Researcher: The target is the PTS lactose/cellobiose transporter subunit IIA from bacteria.

Target sequence: MFADEELVMELLVNAGQARSDAMEAIRCAGQKDWQGATQLMASSESACLQAHKIQTALISQDEGCGKIKVNLILIHAQDHLMNAILCQDLAREIISLRKELHA

Starting minibinder sequence: SKIAVLLAKMKDAAISPKPPEEIKEIKKMVKGFSDEDIIEALEAYKRILKKNDLTPNYFEKVVKVAEAVFEDYAGNPKVKKILEEIAQ

This is the structural model for those sequences.
Amino acid sequence: MFADEELVMELLVNAGQARSDAMEAIRCAGQKDWQGATQLMASSESACLQAHKIQTALISQDEGCGKIKVNLILIHAQDHLMNAILCQDLAREIISLRKELHA
Amino acid sequence: SKIAVLLAKMKDAAISPKPPEEIKEIKKMVKGFSDEDIIEALEAYKRILKKNDLTPNYFEKVVKVAEAVFEDYAGNPKVKKILEEIAQ
């Protein structure tokens, strides 16, 4: 496996964790486990930051002029990162709603 | 590479709403792999997972996929050792 492929896999791992932890934070909020929800959202945000660092490194290597090879696996990893960000936005709203319902 | 494709499919299965169906398709793909390819894929998977601080929630999912996909290959001592290291 090539080194650039390994970096793209790391992007995909962090995107997967960001999404999975945001979804689990929603479940914690449904069980009134607010501390668990907060901790999982924090880990989701940390994984998203790691994915962003990898994306920034790829943009730097590309120099905005196509120096890196773009393939469908890279596009797939970017799709998962964007989905994870959307999931985080929705999870924050759902957790906030659940807190208001139990206030 | 075919290893990158395999790892991407394993990651997708970890967050899938239907993990058993995704794992079944990955198992078909792995049947075409040599033992050397399987070992390279598992070492790469381990390296990527251990490099990052995974939560118990996500860690459990990614470990379960590796265990399920490669369960029929655990008779090979190298494969078994790498799977055990991944689960730690």

Modeller: All structures and outcomes here are computed predictions, not experimental measurements.

Researcher: What does Y58Q do in the binder's fourth helix?

Modeller: It is predicted to be severely damaging. Y58 lies against the target's V13, G16, Q17 and S20 and hydrogen-bonds to the backbone of V13. With glutamine, the model cannot place the binder reliably. Glycine leaves room on a helix surface, and a broad ring probably fills it better than a flexible amide. We keep the starting design as the baseline.

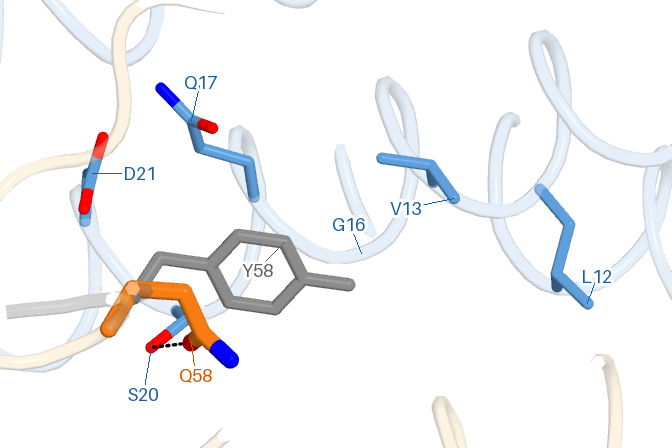
Y58Q near the target's V13, G16, Q17 and S20, with the old side chain gray, the new one orange and target residues blue. Each close-up shows one of several predicted models, with close polar atoms joined by dashes; a bond that most other predictions lack is treated as absent in the text.

Researcher: How about A4I, in the first helix?

Modeller: That is predicted to be tolerated, with no real gain. Alanine touches the target's M1 and E5, while isoleucine keeps E5 and trades M1 for V8 and I73. Elsewhere, the binder's K11 gains a hydrogen bond to target H80 and its A8 leaves target M9. The exchanges seem to cancel, so A4 stays.

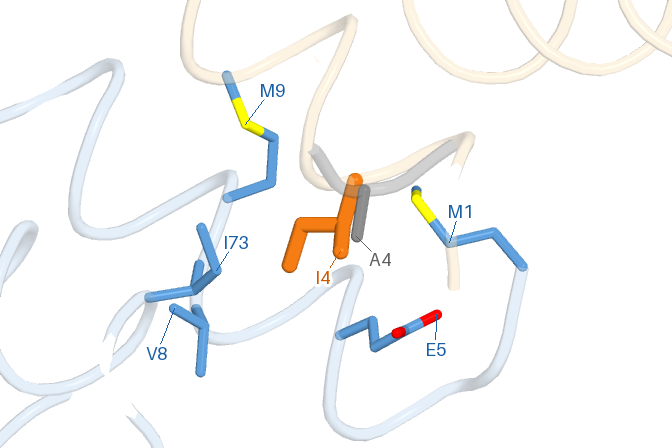
A4I beside the target's M1, E5, V8 and I73.

Researcher: And K51Y, in the third helix?

Modeller: Computed binding goes down sharply. K51 rests against the target's E10 and forms a salt bridge with it. Tyrosine cannot supply that positive charge, which may be why no dependable complex emerges, though its bulk could also matter. We keep lysine.

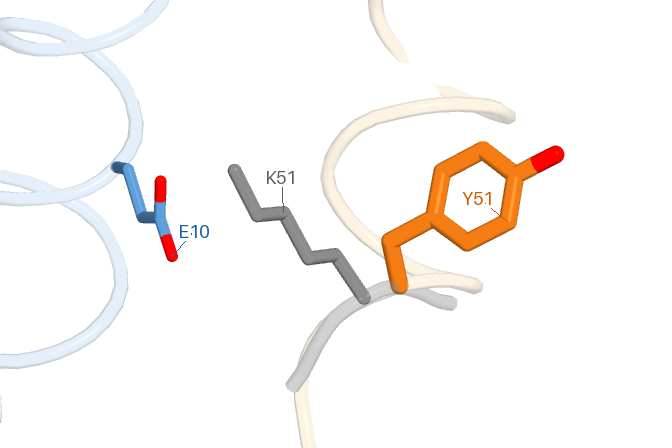
K51Y next to the target's E10.

Researcher: What happens with T55L, in the loop before the fourth helix?

Modeller: The candidate is far less likely to bind, by the model, and is dropped. T55 sits against the target's D21 and hydrogen-bonds to it, while its backbone bonds to target Q17. The leucine version has no trustworthy pose. I infer that a larger, nonpolar group is a poor replacement for a hydroxyl beside a carboxylate.

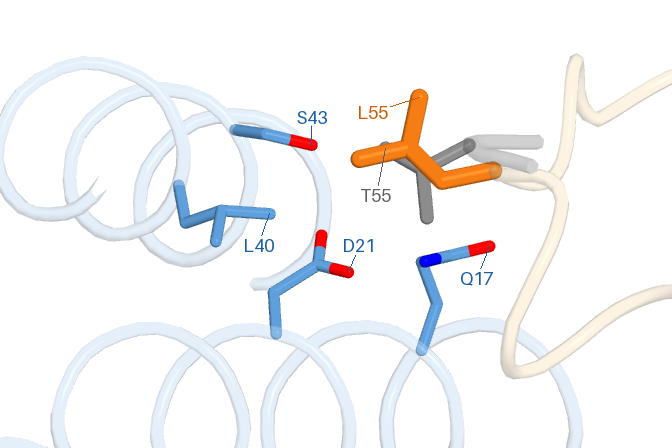
T55L among the target's Q17, D21, L40 and S43.

Researcher: Does V30I, in the second helix, change anything?

Modeller: Computed binding is essentially unchanged. Neither side chain makes lasting contact with the target, and both are branched and hydrophobic, so the extra carbon seems to matter little. The baseline stands.

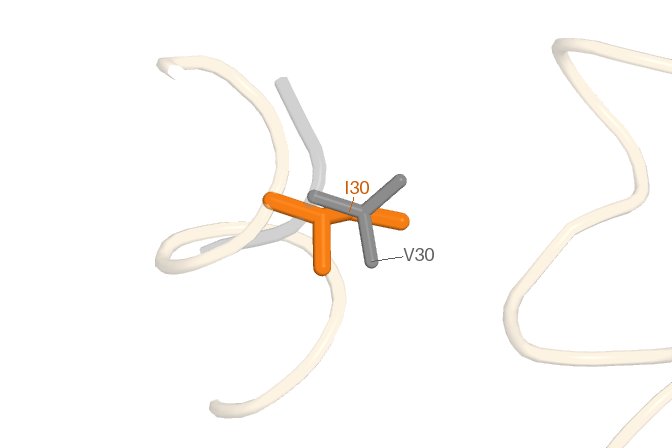
V30I, with no target residue near enough to draw.

Researcher: What about V62L, in the fourth helix?

Modeller: It is predicted to be advantageous and becomes the baseline. Neither residue touches the target consistently, but other contacts shift. The binder's K11 and N52 gain hydrogen bonds to target H80 and E10 respectively, and its L54 reaches target V13. Meanwhile, binder D12 loses its bond to target H80, and binder I15 and I48 leave target G16 and M9. Leucine may adjust how the binder's helices sit together, but these contacts give no clear cause.

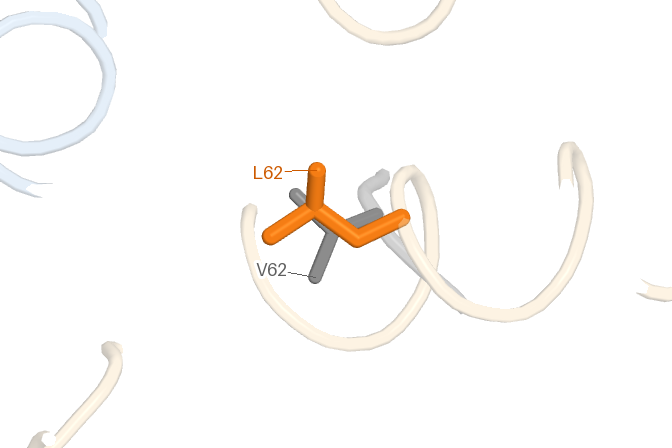
V62L, with no target residue within drawing range.

Researcher: With L62 in place, how does A8M fare in the first helix?

Modeller: The model rates it about as likely to bind as the baseline. Alanine touches the target's M9, and methionine extends to its L12, I73 and H76 as well. There appears to be room for a long nonpolar side chain, but covering more surface brings no clear reward. A8 stays.

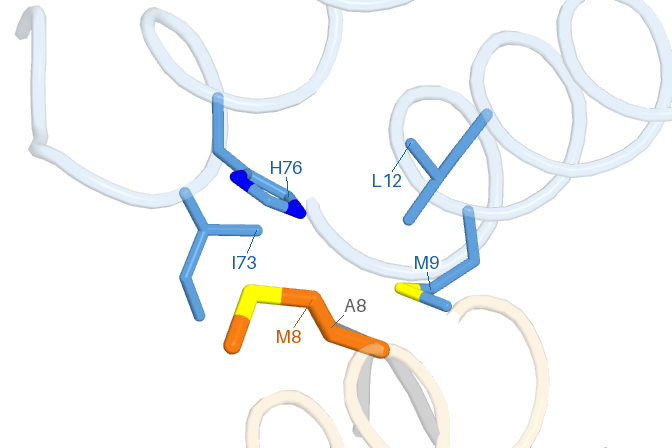
A8M with the target's M9, L12, I73 and H76.

Researcher: And I3K, near the start of that helix?

Modeller: Computed binding goes down. Isoleucine lies against the target's M1, whereas lysine forms a salt bridge with target E6. The binder's A4 and L7 also lose M1, and its E40 no longer bonds to the M1 backbone, although its I48 regains target M9. An exposed salt bridge competes with water and may not repay that rearrangement. We keep isoleucine.

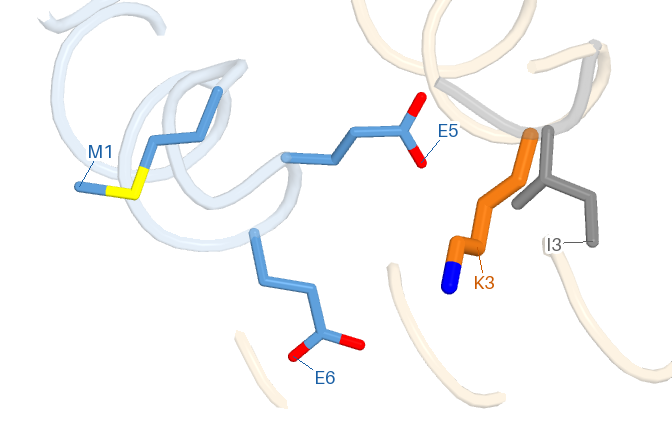
I3K near the target's M1, E5 and E6.

Researcher: What does D53E do in the loop after the third helix?

Modeller: It is predicted to be tolerated. Both versions hydrogen-bond to the target's Q17 through the binder's backbone, so lengthening the acidic side chain plausibly makes little difference. It is not carried forward.

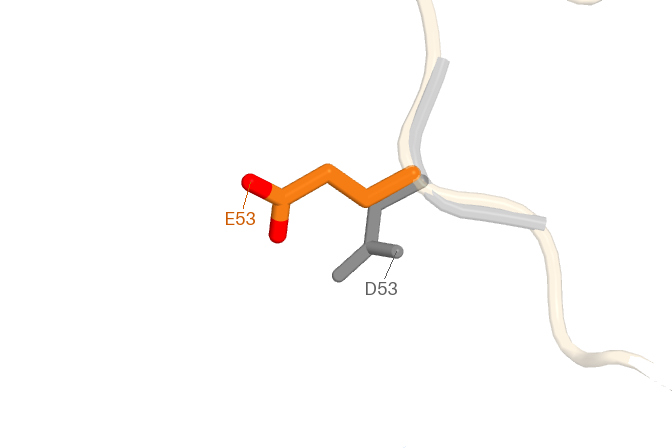
D53E, with no target residue drawn nearby.

Researcher: Back in the first helix, what about A4K?

Modeller: By the model, this candidate is much less likely to bind. Alanine nestles against the target's M1 and E5, and with lysine the binder's placement becomes uncertain. Isoleucine is accepted here, so added size alone is an unlikely explanation. A long, charged side chain probably suits this partly nonpolar patch badly, even with E5 close by. A4 remains.

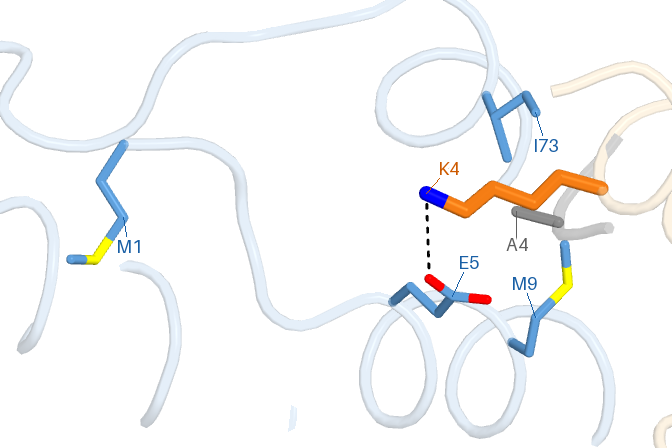
A4K beside the target's M1, E5, M9 and I73.

Researcher: How does N52T turn out, just after the third helix?

Modeller: The mutation is predicted to be damaging. N52 hydrogen-bonds to the target's E10 and N14, while threonine only grazes target V13 and N14. The binder's L54 also loses target V13 and Q17, and its T55 loses a bond to target S43, though its I48 picks up target M9. Asparagine's longer reach and amide group seem to position the whole loop, so we keep it.

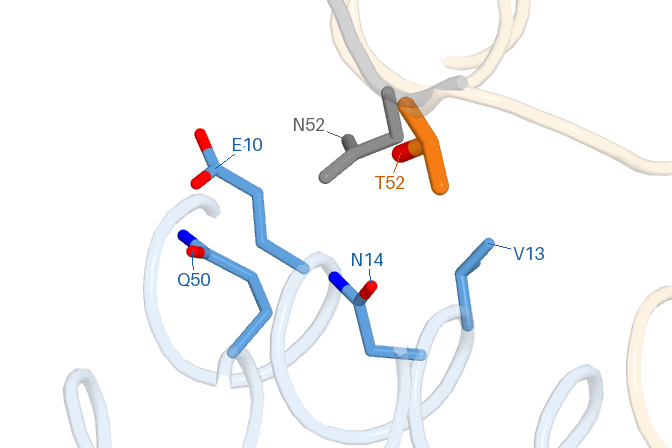
N52T near the target's E10, V13 and N14.

Researcher: And L54S, in the same loop?

Modeller: Computed binding falls steeply. Leucine covers the target's V13 and Q17, and the serine version yields no reliable arrangement of the two proteins. A small polar group presumably cannot replace that hydrophobic cover, and it may support the loop less well. L54 stays.

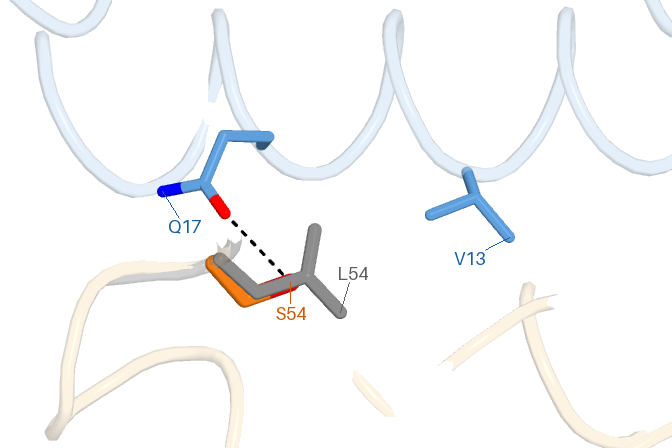
L54S facing the target's V13 and Q17.

Researcher: What comes of I3P?

Modeller: Computed binding holds about level. Proline gives up isoleucine's contact with the target's M1 and only brushes target M9. The binder's A4 moves from target M1 and E5 to M9, and its L7 from target M1 to L12 and V13. Proline often fits a helix's first turn, and the new nonpolar contacts may compensate. Losing M1 therefore cannot by itself explain the lysine result. The baseline is unchanged.

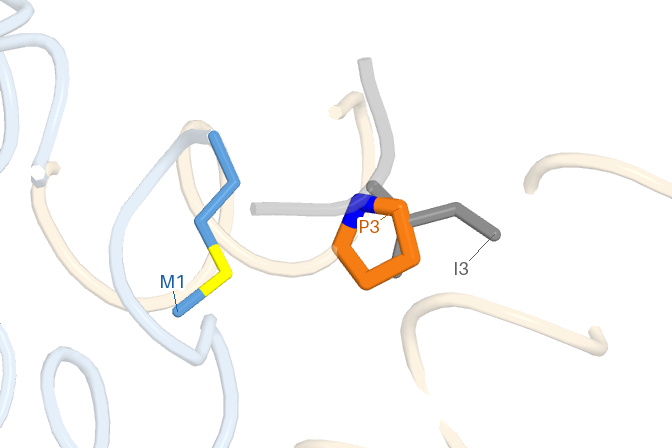
I3P next to the target's M1.

Researcher: Further along the first helix, what does K11I do?

Modeller: This candidate is more likely to bind, by the model, and is the new baseline. Lysine lies across the target's L12 and V13 and hydrogen-bonds to its H80. Isoleucine gives up that bond, keeps L12 and V13, and adds target M9. The binder's I48 now meets target M9 and its L62 meets target V13, while its N52 and L54 lose packing against target E10 and V13 respectively. M9, L12 and V13 form a hydrophobic patch, which likely prefers a fully nonpolar partner to a charged one.

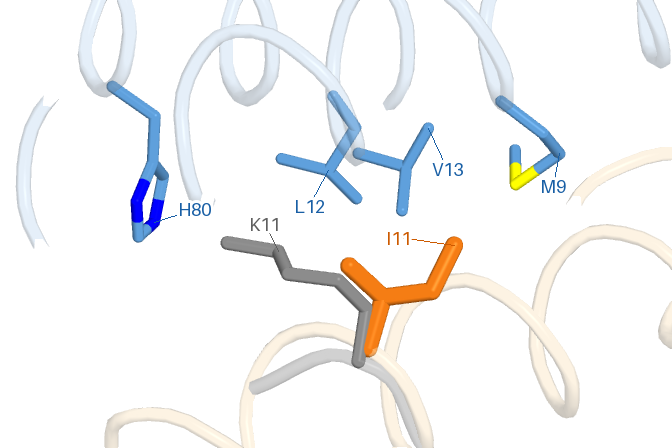
K11I with the target's M9, L12, V13 and H80.

Researcher: With I11 and L62 carried forward, what about K61Y in the fourth helix?

Modeller: Computed binding drops. K61 sits near the target's R27, another positive charge. Tyrosine removes that pairing but hardly reaches target S20, while the binder's I15 gains contact with target H80. Relieving repulsion would normally help, so the contacts do not explain this outcome. We keep K61.

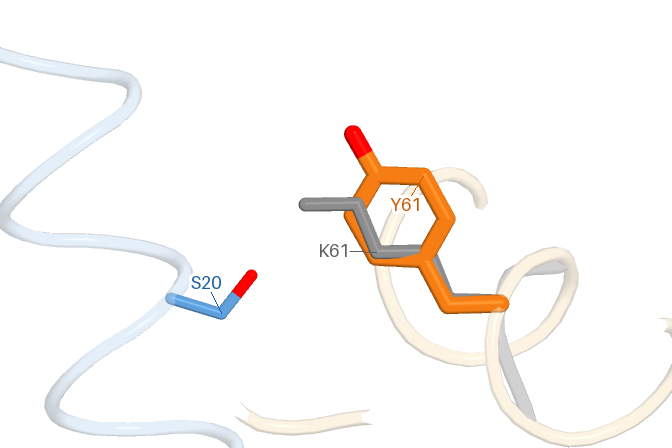
K61Y beside the target's S20.

Researcher: How does I3V compare?

Modeller: It is predicted to be tolerated, without an advantage. Valine rests on the target's M1 just as isoleucine does, so the smaller branched side chain appears sufficient. We stay with I3.

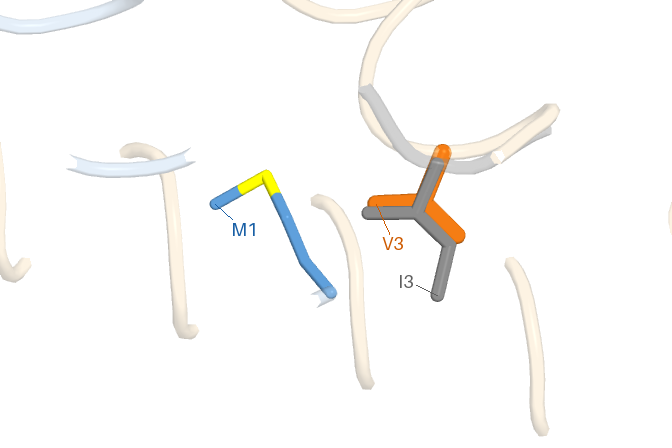
I3V alongside the target's M1.

Researcher: And I48V, in the third helix?

Modeller: The model sees little change in the likelihood of binding. Isoleucine contacts the target's E6, M9 and V13, while valine keeps M9 and V13 and swaps E6 for E10. The binder's K51 gains a salt bridge to target E6 and loses its packing against E10. Preserving the hydrophobic contacts is probably what counts. The mutation is not adopted.

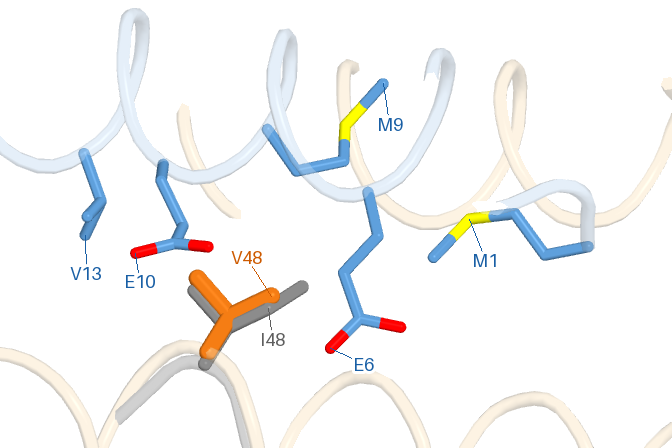
I48V near the target's E6, M9, E10 and V13.

Researcher: What does V5Q do in the first helix?

Modeller: Computed binding stays much the same. Valine and glutamine both merely skim the target's I73, and the binder's I48 adds a contact with target E10. This position seems peripheral enough to accept either chemistry, and V5 remains.

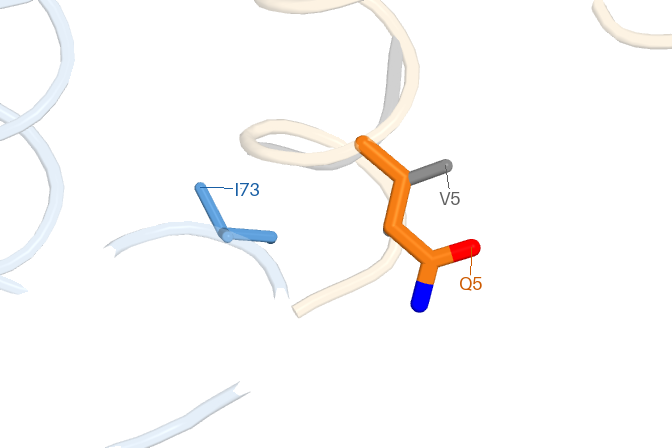
V5Q near the target's I73.

Researcher: Which design comes out best overall?

Modeller: The one carrying K11I+V62L. It is far more likely to bind than the starting design, by the model, and its interface is predicted with confidence.

Final sequence: SKIAVLLAKMIDAAISPKPPEEIKEIKKMVKGFSDEDIIEALEAYKRILKKNDLTPNYFEKLVKVAEAVFEDYAGNPKVKKILEEIAQ

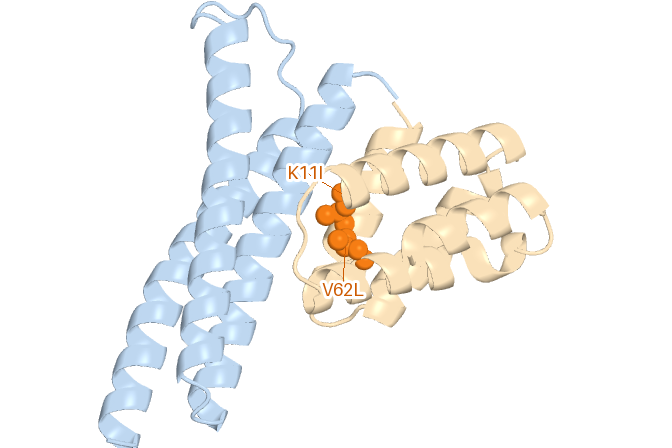
The final complex, with the target pale blue, the binder pale orange and the mutated side chains I11 and L62 as orange spheres.

Researcher: So what does this target want from a binder?

Modeller: The predictions favor nonpolar cover over the target's M9, L12 and V13. The binder supplies it with isoleucine at 11, isoleucine or valine at 48, and leucine at 62, whose benefit may be partly indirect. Further along, they favor an aromatic ring at binder position 58 over target G16, and a hydrophobic residue such as leucine at 54 against target Q17.

Beside that patch, they favor matched polar partners: binder K51 for target E10, binder N52 for target N14, and binder T55 for target D21, with the loop's backbone bonding to target Q17. Binder positions 5, 8, 30 and 53 accept the substitutions tried, with no predicted gain.

The predictions argue against lysine at binder positions 3 and 4, where the nonpolar alternatives are tolerated, and against tyrosine at 51 or 61. They also disfavor trading Y58 or L54 for smaller polar residues, N52 for threonine, or T55 for leucine. Extra contacts alone do not reliably raise computed binding, and matching each side chain to the chemistry it faces appears to matter more.